# Side-chain swaps in a nanobody against a DUF3006 domain-containing protein

Target, a DUF3006 domain-containing protein: MKSYMTIDRIEGKFAICELEFISTEQSAEVDYWERDTEMIDVPTAMLKDPEQGDVFMVEHEKETLYRIYGKDNEEKRRRIEALKAIMG

Starting nanobody, numbered sequentially along the chain: QVQLQESGGGLVQAGGSLRLSCAASGTIRIILFGGWYRQAPGKERELVASILVDGRIKYADSVKGRFTISRDNAKNTVYLQMNSLKPEDTAVYYCAVRVLYPGSDSLTRLYWGQGTQVTVSS

Co-folded model of the target and the binder:
């Protein structure tokens, strides 16, 4: 499935990532802070300029990544705006 | 960077009450999302209740009217008051949170507690 994956932090040669188990097509039905996720370690060499908070679009089955499409800066922006809205 | 400590579980007779507490420690500016989940043997984990920083609350249908989620921001603690307990409420209860780190615009991963057993006898 195609899903979002966010960078929680960088530790050495690995990005510690939160992988969403809901497709990008269904993601509007569930607020992102409530989505089902699993943590995975991804070599930073597989990511373009990964930083904490970055949102990537990926293709996966369970915890196995098949493809990394790259950063989705518009989704990152939408998430920042959603946070600002609930922070008041 | 965030640790959760659950407390308040135990053995209780049907109709009784328990209050679960989830204290978050570590590098925390604020808890944005707090949730209580439960998992009974042989069942999938389910969301029981959640509370968002703006005060929005959600409950599973099976606990509405019996359970109340709340939080204390000064203590970085999320609570679950469980009243009118039934044997089907027997499960391990897990606290989970998402926080905002100081100086960050990004929501963290979901942090999980180790779980606390709630057993409701008939």
């Amino acid at each position: 499935m195609k899903s979002y994956m966010t960078i929680d932090r960088i530790e050495g040669k690995f990005a510690i990532c939160e992988l969403e188990f809901i497709s990008t097509e269904q993601s509007a039905e569930v607020d992102y802070w409530e989505r089902d996720t699993e943590m995975i370690d991804v070599p930073t060499a597989m990511l373009k300029d990964p930083e904490q908070g970055d949102v990537f679009m990926v293709e996966h089955e369970k915890e196995t990544l098949y493809r990394i499409y790259g950063k989705d800066n518009e989704e990152k922006r939408r998430r920042i705006e959603a946070l600002k809205a609930i922070m008041g | 960077q965030v640790q959760l400590q659950e407390s308040g579980g135990g053995l209780v007779q049907a109709g009784g009450s328990l209050r679960l507490s989830c204290a978050a420690s570590g590098t925390i500016r604020i808890i944005l999302f707090g949730g209580w989940y439960r998992q009974a043997p042989g069942k999938e984990r389910e969301l029981v209740a959640s509370i968002l920083v703006d005060g929005r609350i959600k409950y599973a249908d099976s606990v509405k009217g019996r359970f109340t989620i709340s939080r204390d921001n000064a203590k970085n603690t999320v609570y679950l008051q469980m009243n009118s307990l039934k044997p089907e409420d027997t499960a391990v209860y897990y606290c989970a949170v998402r926080v905002l780190y100081p100086g960050s615009d990004s929501l963290t991963r979901l942090y999980w507690g180790q779980g606390t057993q709630v057993t409701v006898s008939s």

All structures and changes in binding described here are computed predictions, not measurements.

Design 1. What does Lys58→Tyr, in CDR2 of the starting nanobody, do to predicted binding? Result: it is essentially unchanged. Lys58 packs against target Glu34 and forms a salt bridge with it, whereas the tyrosine finds no lasting partner. A new bridge from binder Arg45 to target Glu38 may compensate. The starting sequence remains the running best.

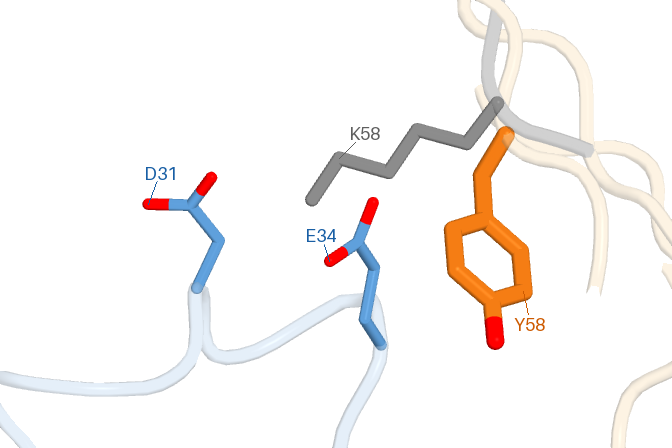
Lys58→Tyr beside target Asp31 and Glu34, with the old side chain gray, the new one orange and target residues blue. These views use one predicted model apiece and draw its polar contacts as dashes; the text follows the consensus of the predictions, so the two can differ.

Design 2. How does Leu107→Tyr in CDR3 fare? Result: predicted affinity stays about the same. The leucine lies against target Tyr32, Trp33 and Leu83. The tyrosine instead hydrogen-bonds to target Asp8 and packs against it and Gln52, while binder Leu32 loses target Ile86 and Met87. Polar gains seem to balance hydrophobic losses, and the swap is not kept.

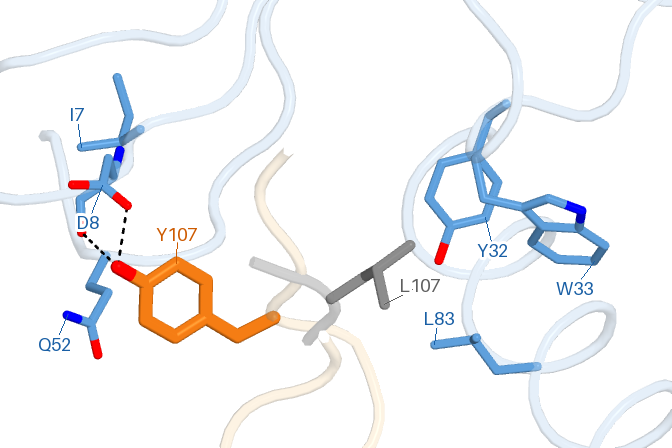
Leu107→Tyr with target Asp8, Tyr32, Trp33, Gln52 and Leu83.

Design 3. What follows from Leu52→Tyr in CDR2? Result: predicted binding is about level with the running best. Leu52 touches target Trp33 and Ile86. The tyrosine keeps Trp33 and gives up Ile86, but reaches target Asp31 and hydrogen-bonds to Glu34. This looks like an even trade, and leucine stays.

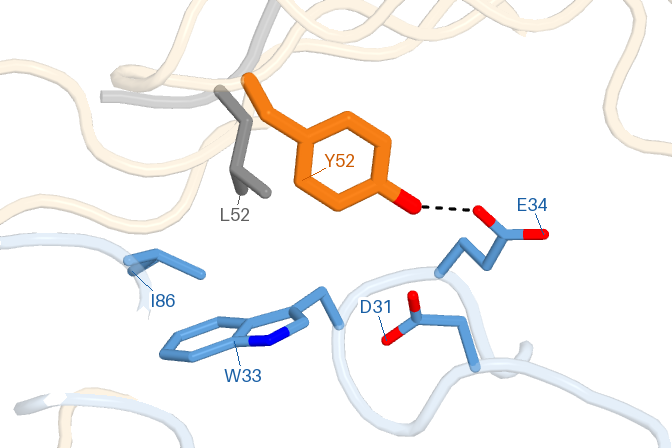
Leu52→Tyr with target Asp31, Trp33, Glu34 and Ile86.

Design 4. What happens when Leu52→Val is paired with Arg98→Met in CDR3? Result: predicted affinity decreases, and the nanobody cannot be placed on the target with confidence. Arg98 normally forms a salt bridge with target Glu18, hydrogen-bonds to the backbone of Trp33 and packs against that residue. Methionine can supply neither polar link, but valine also shortens a side chain that touches Trp33, so the blame cannot be assigned. Both swaps are dropped.

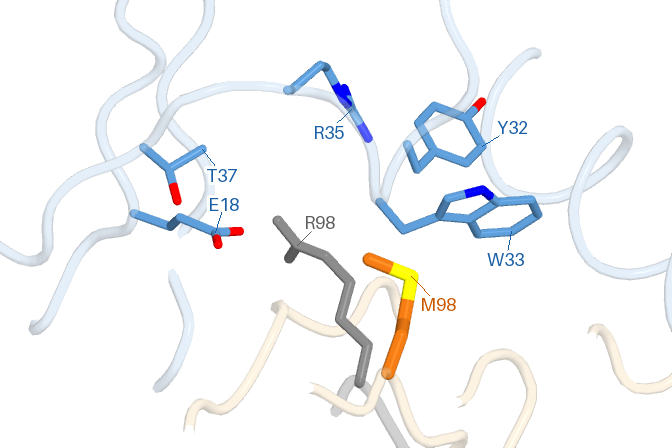
Arg98→Met with target Glu18, Tyr32, Trp33, Arg35 and Thr37.

Design 5. What about Leu52→Ala alone? Result: predicted binding is reduced. Alanine only grazes target Trp33 and no longer reaches Ile86, which binder Leu32 also loses. Since tyrosine is tolerated here, the position probably needs enough bulk to cover the tryptophan. The running best is still the starting sequence.

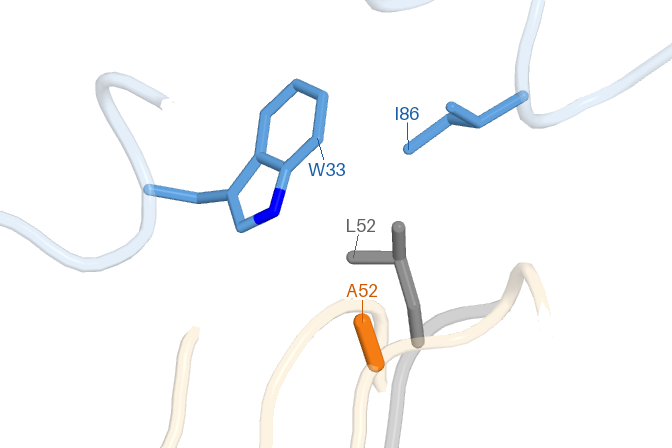
Leu52→Ala with target Trp33 and Ile86.

Design 6. How does Ser106→Tyr in CDR3 compare? Result: predicted affinity increases. The serine has no persistent contact, while the tyrosine hydrogen-bonds to target Gln52 and lies against it and Gly53. Binder Leu32 also gains target Trp33, and binder Leu100 gains target Leu83. A glycine leaves room for a ring to approach the backbone, so the tyrosine plausibly fills unused space. This design becomes the running best.

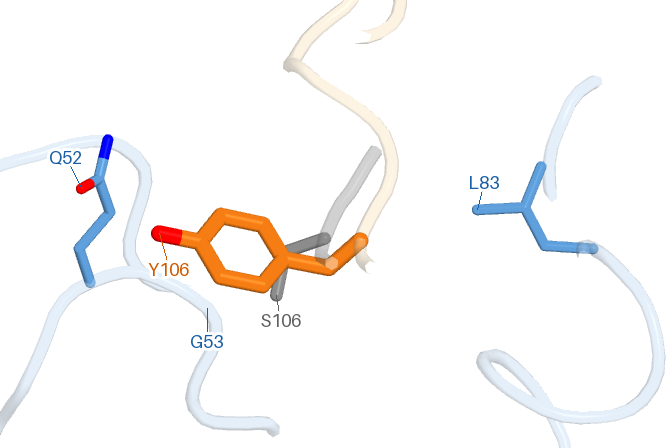
Ser106→Tyr with target Gln52, Gly53 and Leu83.

Design 7. With Tyr106 in place, what is the effect of Arg109→Gln in CDR3? Result: predicted binding is reduced. Arg109 packs against target Asp8 and Met39, close to the like charge of target Arg9. Glutamine removes that repulsion, keeps the packing and adds a backbone hydrogen bond to Asp8, so the contacts do not explain the loss. Arginine is retained.

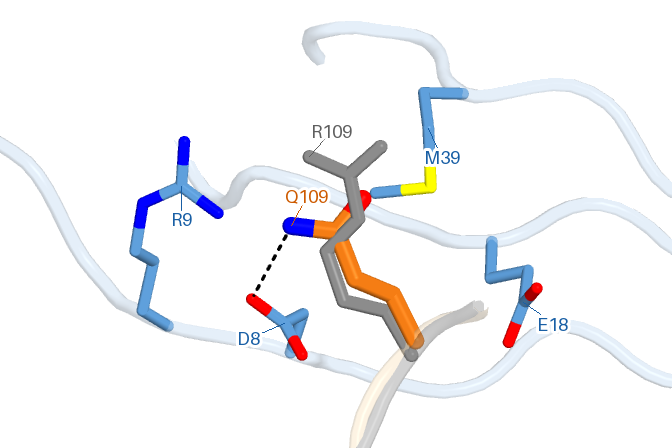
Arg109→Gln with target Asp8, Arg9, Glu18 and Met39.

Design 8. What does Asp54→Leu in CDR2 bring? Result: a large decrease in predicted affinity. Asp54 rests on target Ile86, and leucine extends that contact to Met87, an apparently good hydrophobic match. However, binder Val53 loses Ile86, and Leu32 and Leu100 lose the contacts gained in design 6. The leucine may disturb its neighbours' packing, and it is discarded.

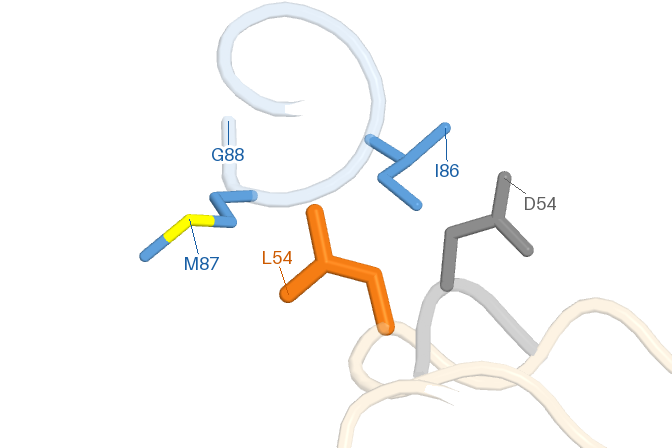
Asp54→Leu with target Ile86, Met87 and Gly88.

Design 9. How do the CDR3 swaps Leu100→Pro and Asp105→Asn perform together? Result: predicted binding is improved. Proline keeps the leucine's contact with target Leu83 but not with Met87, which binder Arg29 picks up. Asn105 packs against target Ile80, which the aspartate only brushed. Tyr106 loses its hydrogen bond to target Gln52. Proline may stiffen the loop, and a neutral amide may sit more easily beside a hydrophobic helix, but neither swap is tested alone. Both join Tyr106 in the running best.

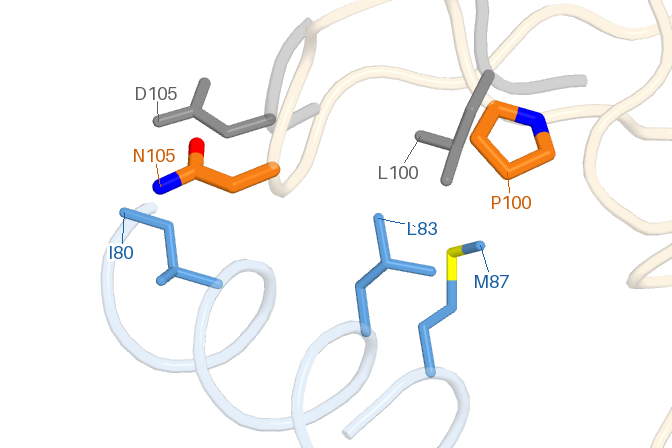
Leu100→Pro and Asp105→Asn with target Ile80, Leu83 and Met87.

Design 10. What does the model make of Arg98→Ala? Result: predicted affinity decreases sharply, and no reliable binding position emerges. Alanine cannot form the salt bridge to target Glu18 or the side-chain hydrogen bond to the Trp33 backbone, and offers little to pack with. This single swap points to Arg98 as an anchor, and the arginine stays.

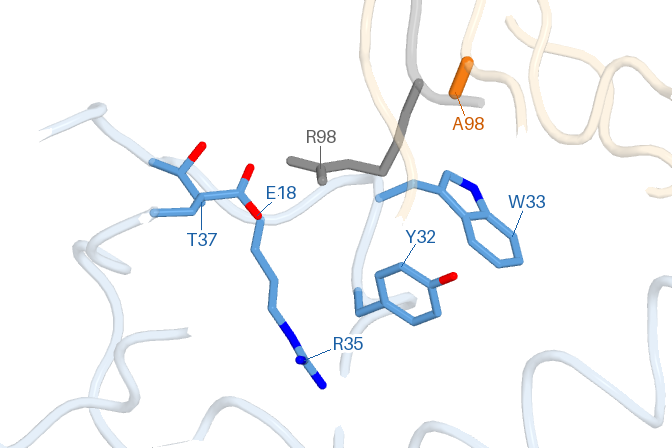
Arg98→Ala with target Glu18, Tyr32, Trp33, Arg35 and Thr37.

Design 11. What comes of Phe33→Tyr in CDR1 together with Lys58→Arg? Result: predicted binding is effectively unchanged. Tyr33 keeps the phenylalanine's contact with target Glu34 and adds Trp33, while Arg58 preserves the salt bridge to Glu34. Each swap conserves the ring or charge already present, which likely explains the even outcome. Neither is carried forward.

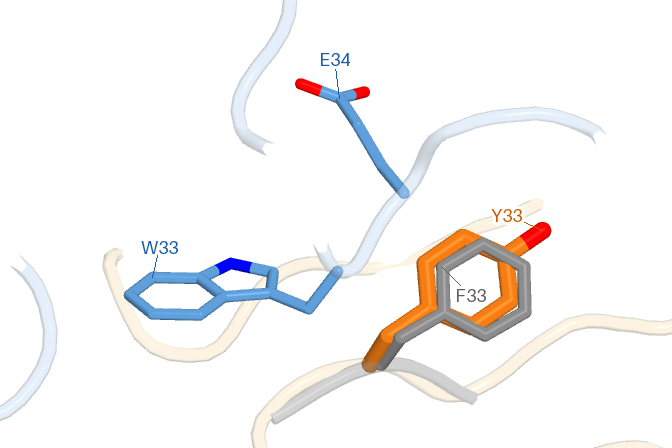
Phe33→Tyr with target Trp33 and Glu34.

Design 12. How does Leu107→Pro fare? Result: predicted affinity increases. In the running best, Leu107 now lies against target Gln52 and Gly53, and proline does the same. The changes come elsewhere: binder Phe33 gains target Trp33, framework Tyr37 hydrogen-bonds to the backbone of target Glu34, and binder Leu32 trades Trp33 and Leu83 for Met87. Proline restricts the backbone, so the benefit may come from loop shape. Pro107 enters the running best.

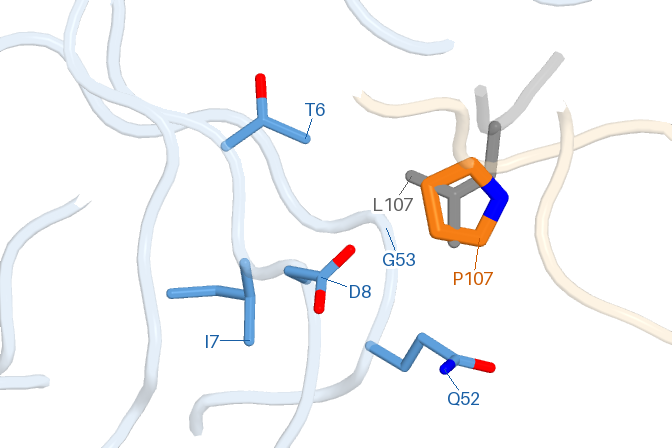
Leu107→Pro with target Thr6, Ile7, Asp8, Gln52 and Gly53.

Design 13. What is the outcome of Arg56→Thr in CDR2 combined with Asn105→Gln? Result: predicted binding is greatly reduced. Arg56 lightly touches target Asp31, Trp33 and Ile86, and threonine holds none of them. Asn105, by now resting on target Met87, gives way to a longer amide that merely skims Leu83 and Lys84. Binder Tyr37 also loses its hydrogen bond. Either swap could be responsible, and both are set aside.

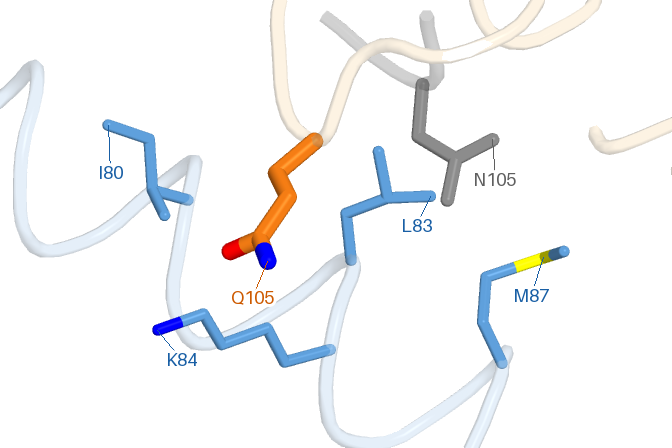
Asn105→Gln with target Ile80, Leu83, Lys84 and Met87.

Design 14. What does Arg98→Gly do? Result: predicted affinity decreases steeply, with no trustworthy model of the complex. Glycine has no side chain to reach target Glu18 or Trp33. Together with the alanine and methionine designs, this suggests that the site calls for arginine's combination of length, charge and hydrogen bonding. The running best stands.

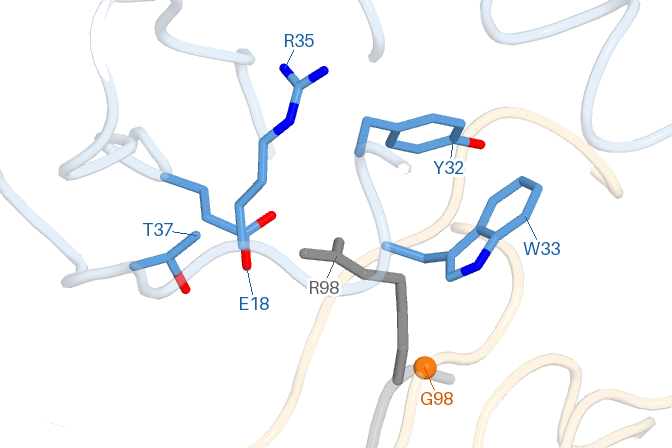
Arg98→Gly with target Glu18, Tyr32, Trp33, Arg35 and Thr37.

Design 15. What is the effect of Ser50→Ala in CDR2? Result: predicted binding is much reduced. The serine makes only a glancing contact with target Glu34, and alanine makes no stable one. Yet the nanobody shifts on the target, and the Phe33 and Tyr37 contacts gained in design 12 disappear. The hydroxyl may help position its neighbours, though its own contact is too faint to account for so large a loss. Serine is kept.

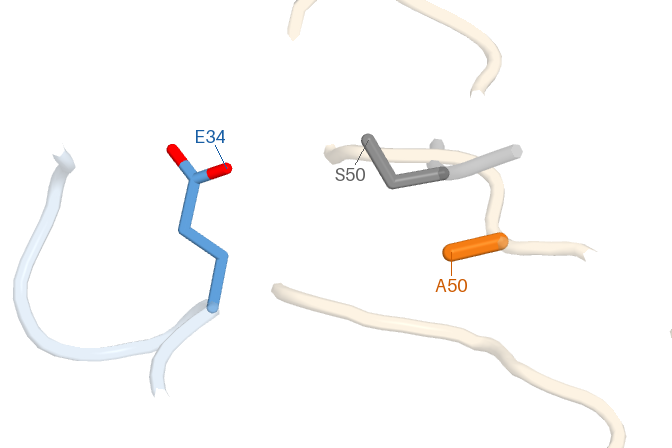
Ser50→Ala with target Glu34.

Design 16. How does Tyr106→Thr compare with the running best? Result: predicted affinity decreases by a wide margin. Tyr106 now hydrogen-bonds to the backbone of target Gly53 and packs against Gly53, Lys76, Ile80 and Leu83. Threonine retains only Lys76 and Ile80. Like the original serine, it seems too short to span the gap between the target's loop region and helix, so tyrosine stays.

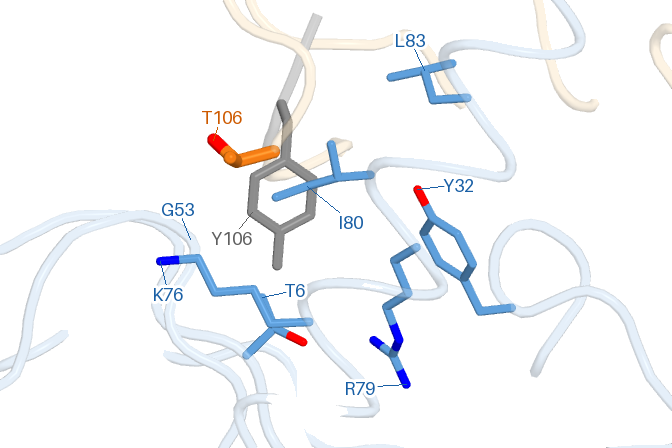
Tyr106→Thr with target Tyr32, Gly53, Lys76, Ile80 and Leu83.

Design 17. What happens with Leu32→Phe in CDR1 plus Arg109→Met? Result: predicted binding is strongly reduced. Phenylalanine widens the leucine's contact with target Met87 to include Trp33, Leu83 and Ile86. Methionine keeps target Met39, adds Asp8 and removes the like charge near Arg9. However, binder Ile30 loses Met87, Val53 loses Ile86, and Tyr106 loses its hydrogen bond to Gly53. The ring may crowd its neighbours, or the arginine may be missed, as in design 7; the pair does not separate these possibilities. Neither swap is adopted.

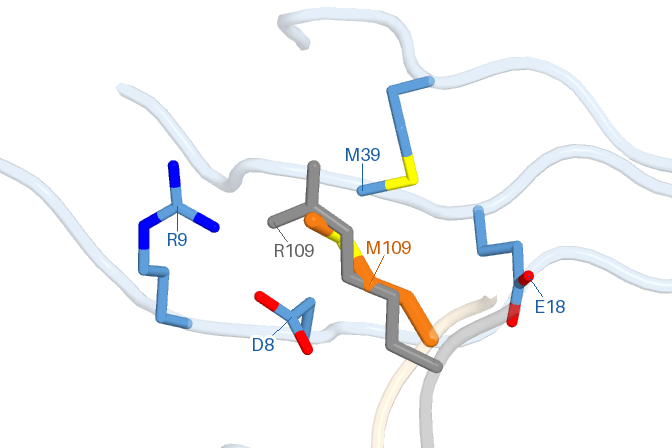
Arg109→Met with target Asp8, Arg9, Glu18 and Met39.

The best design overall is design 12, carrying Leu100→Pro, Asp105→Asn, Ser106→Tyr and Leu107→Pro, all in CDR3. Its interface is modelled with confidence, and its predicted binding is greatly improved over the start.

Final sequence: QVQLQESGGGLVQAGGSLRLSCAASGTIRIILFGGWYRQAPGKERELVASILVDGRIKYADSVKGRFTISRDNAKNTVYLQMNSLKPEDTAVYYCAVRVPYPGSNYPTRLYWGQGTQVTVSS

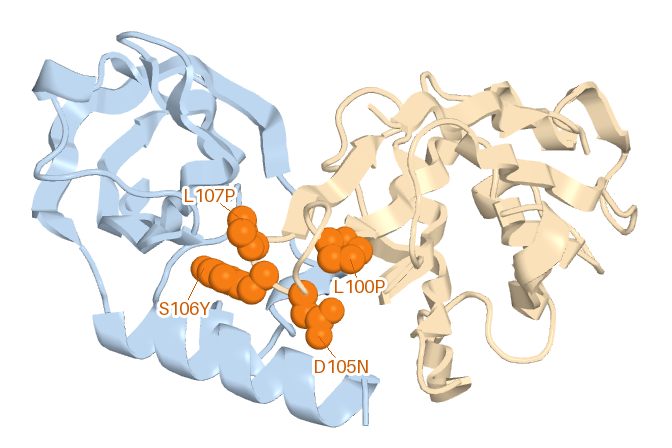
The whole final complex, with the target pale blue, the binder pale orange and the side chains that differ from the start as orange spheres.

For this target, the predictions favor two main anchors on the binder: an arginine at 98 that joins target Glu18 and Trp33, and a tyrosine at 106 that reaches from target Gly53 to the helix bearing Ile80 and Leu83. Around them they favor proline at 107 and the pairing of Pro100 with Asn105. Binder position 52 suits a sizeable side chain, leucine or tyrosine, against target Trp33. Binder Ile30, Leu32 and Val53 provide hydrophobic cover for target Ile86 and Met87, while position 58 is more forgiving.

The predictions argue against shrinking binder positions 52, 98 or 106, removing the Ser50 hydroxyl, or neutralizing Arg109 despite its closeness to target Arg9. They also disfavor Leu54, Thr56 with Gln105, and Phe32 with Met109. Extra hydrophobic contact at one position is no guarantee of better predicted binding when its neighbours lose theirs.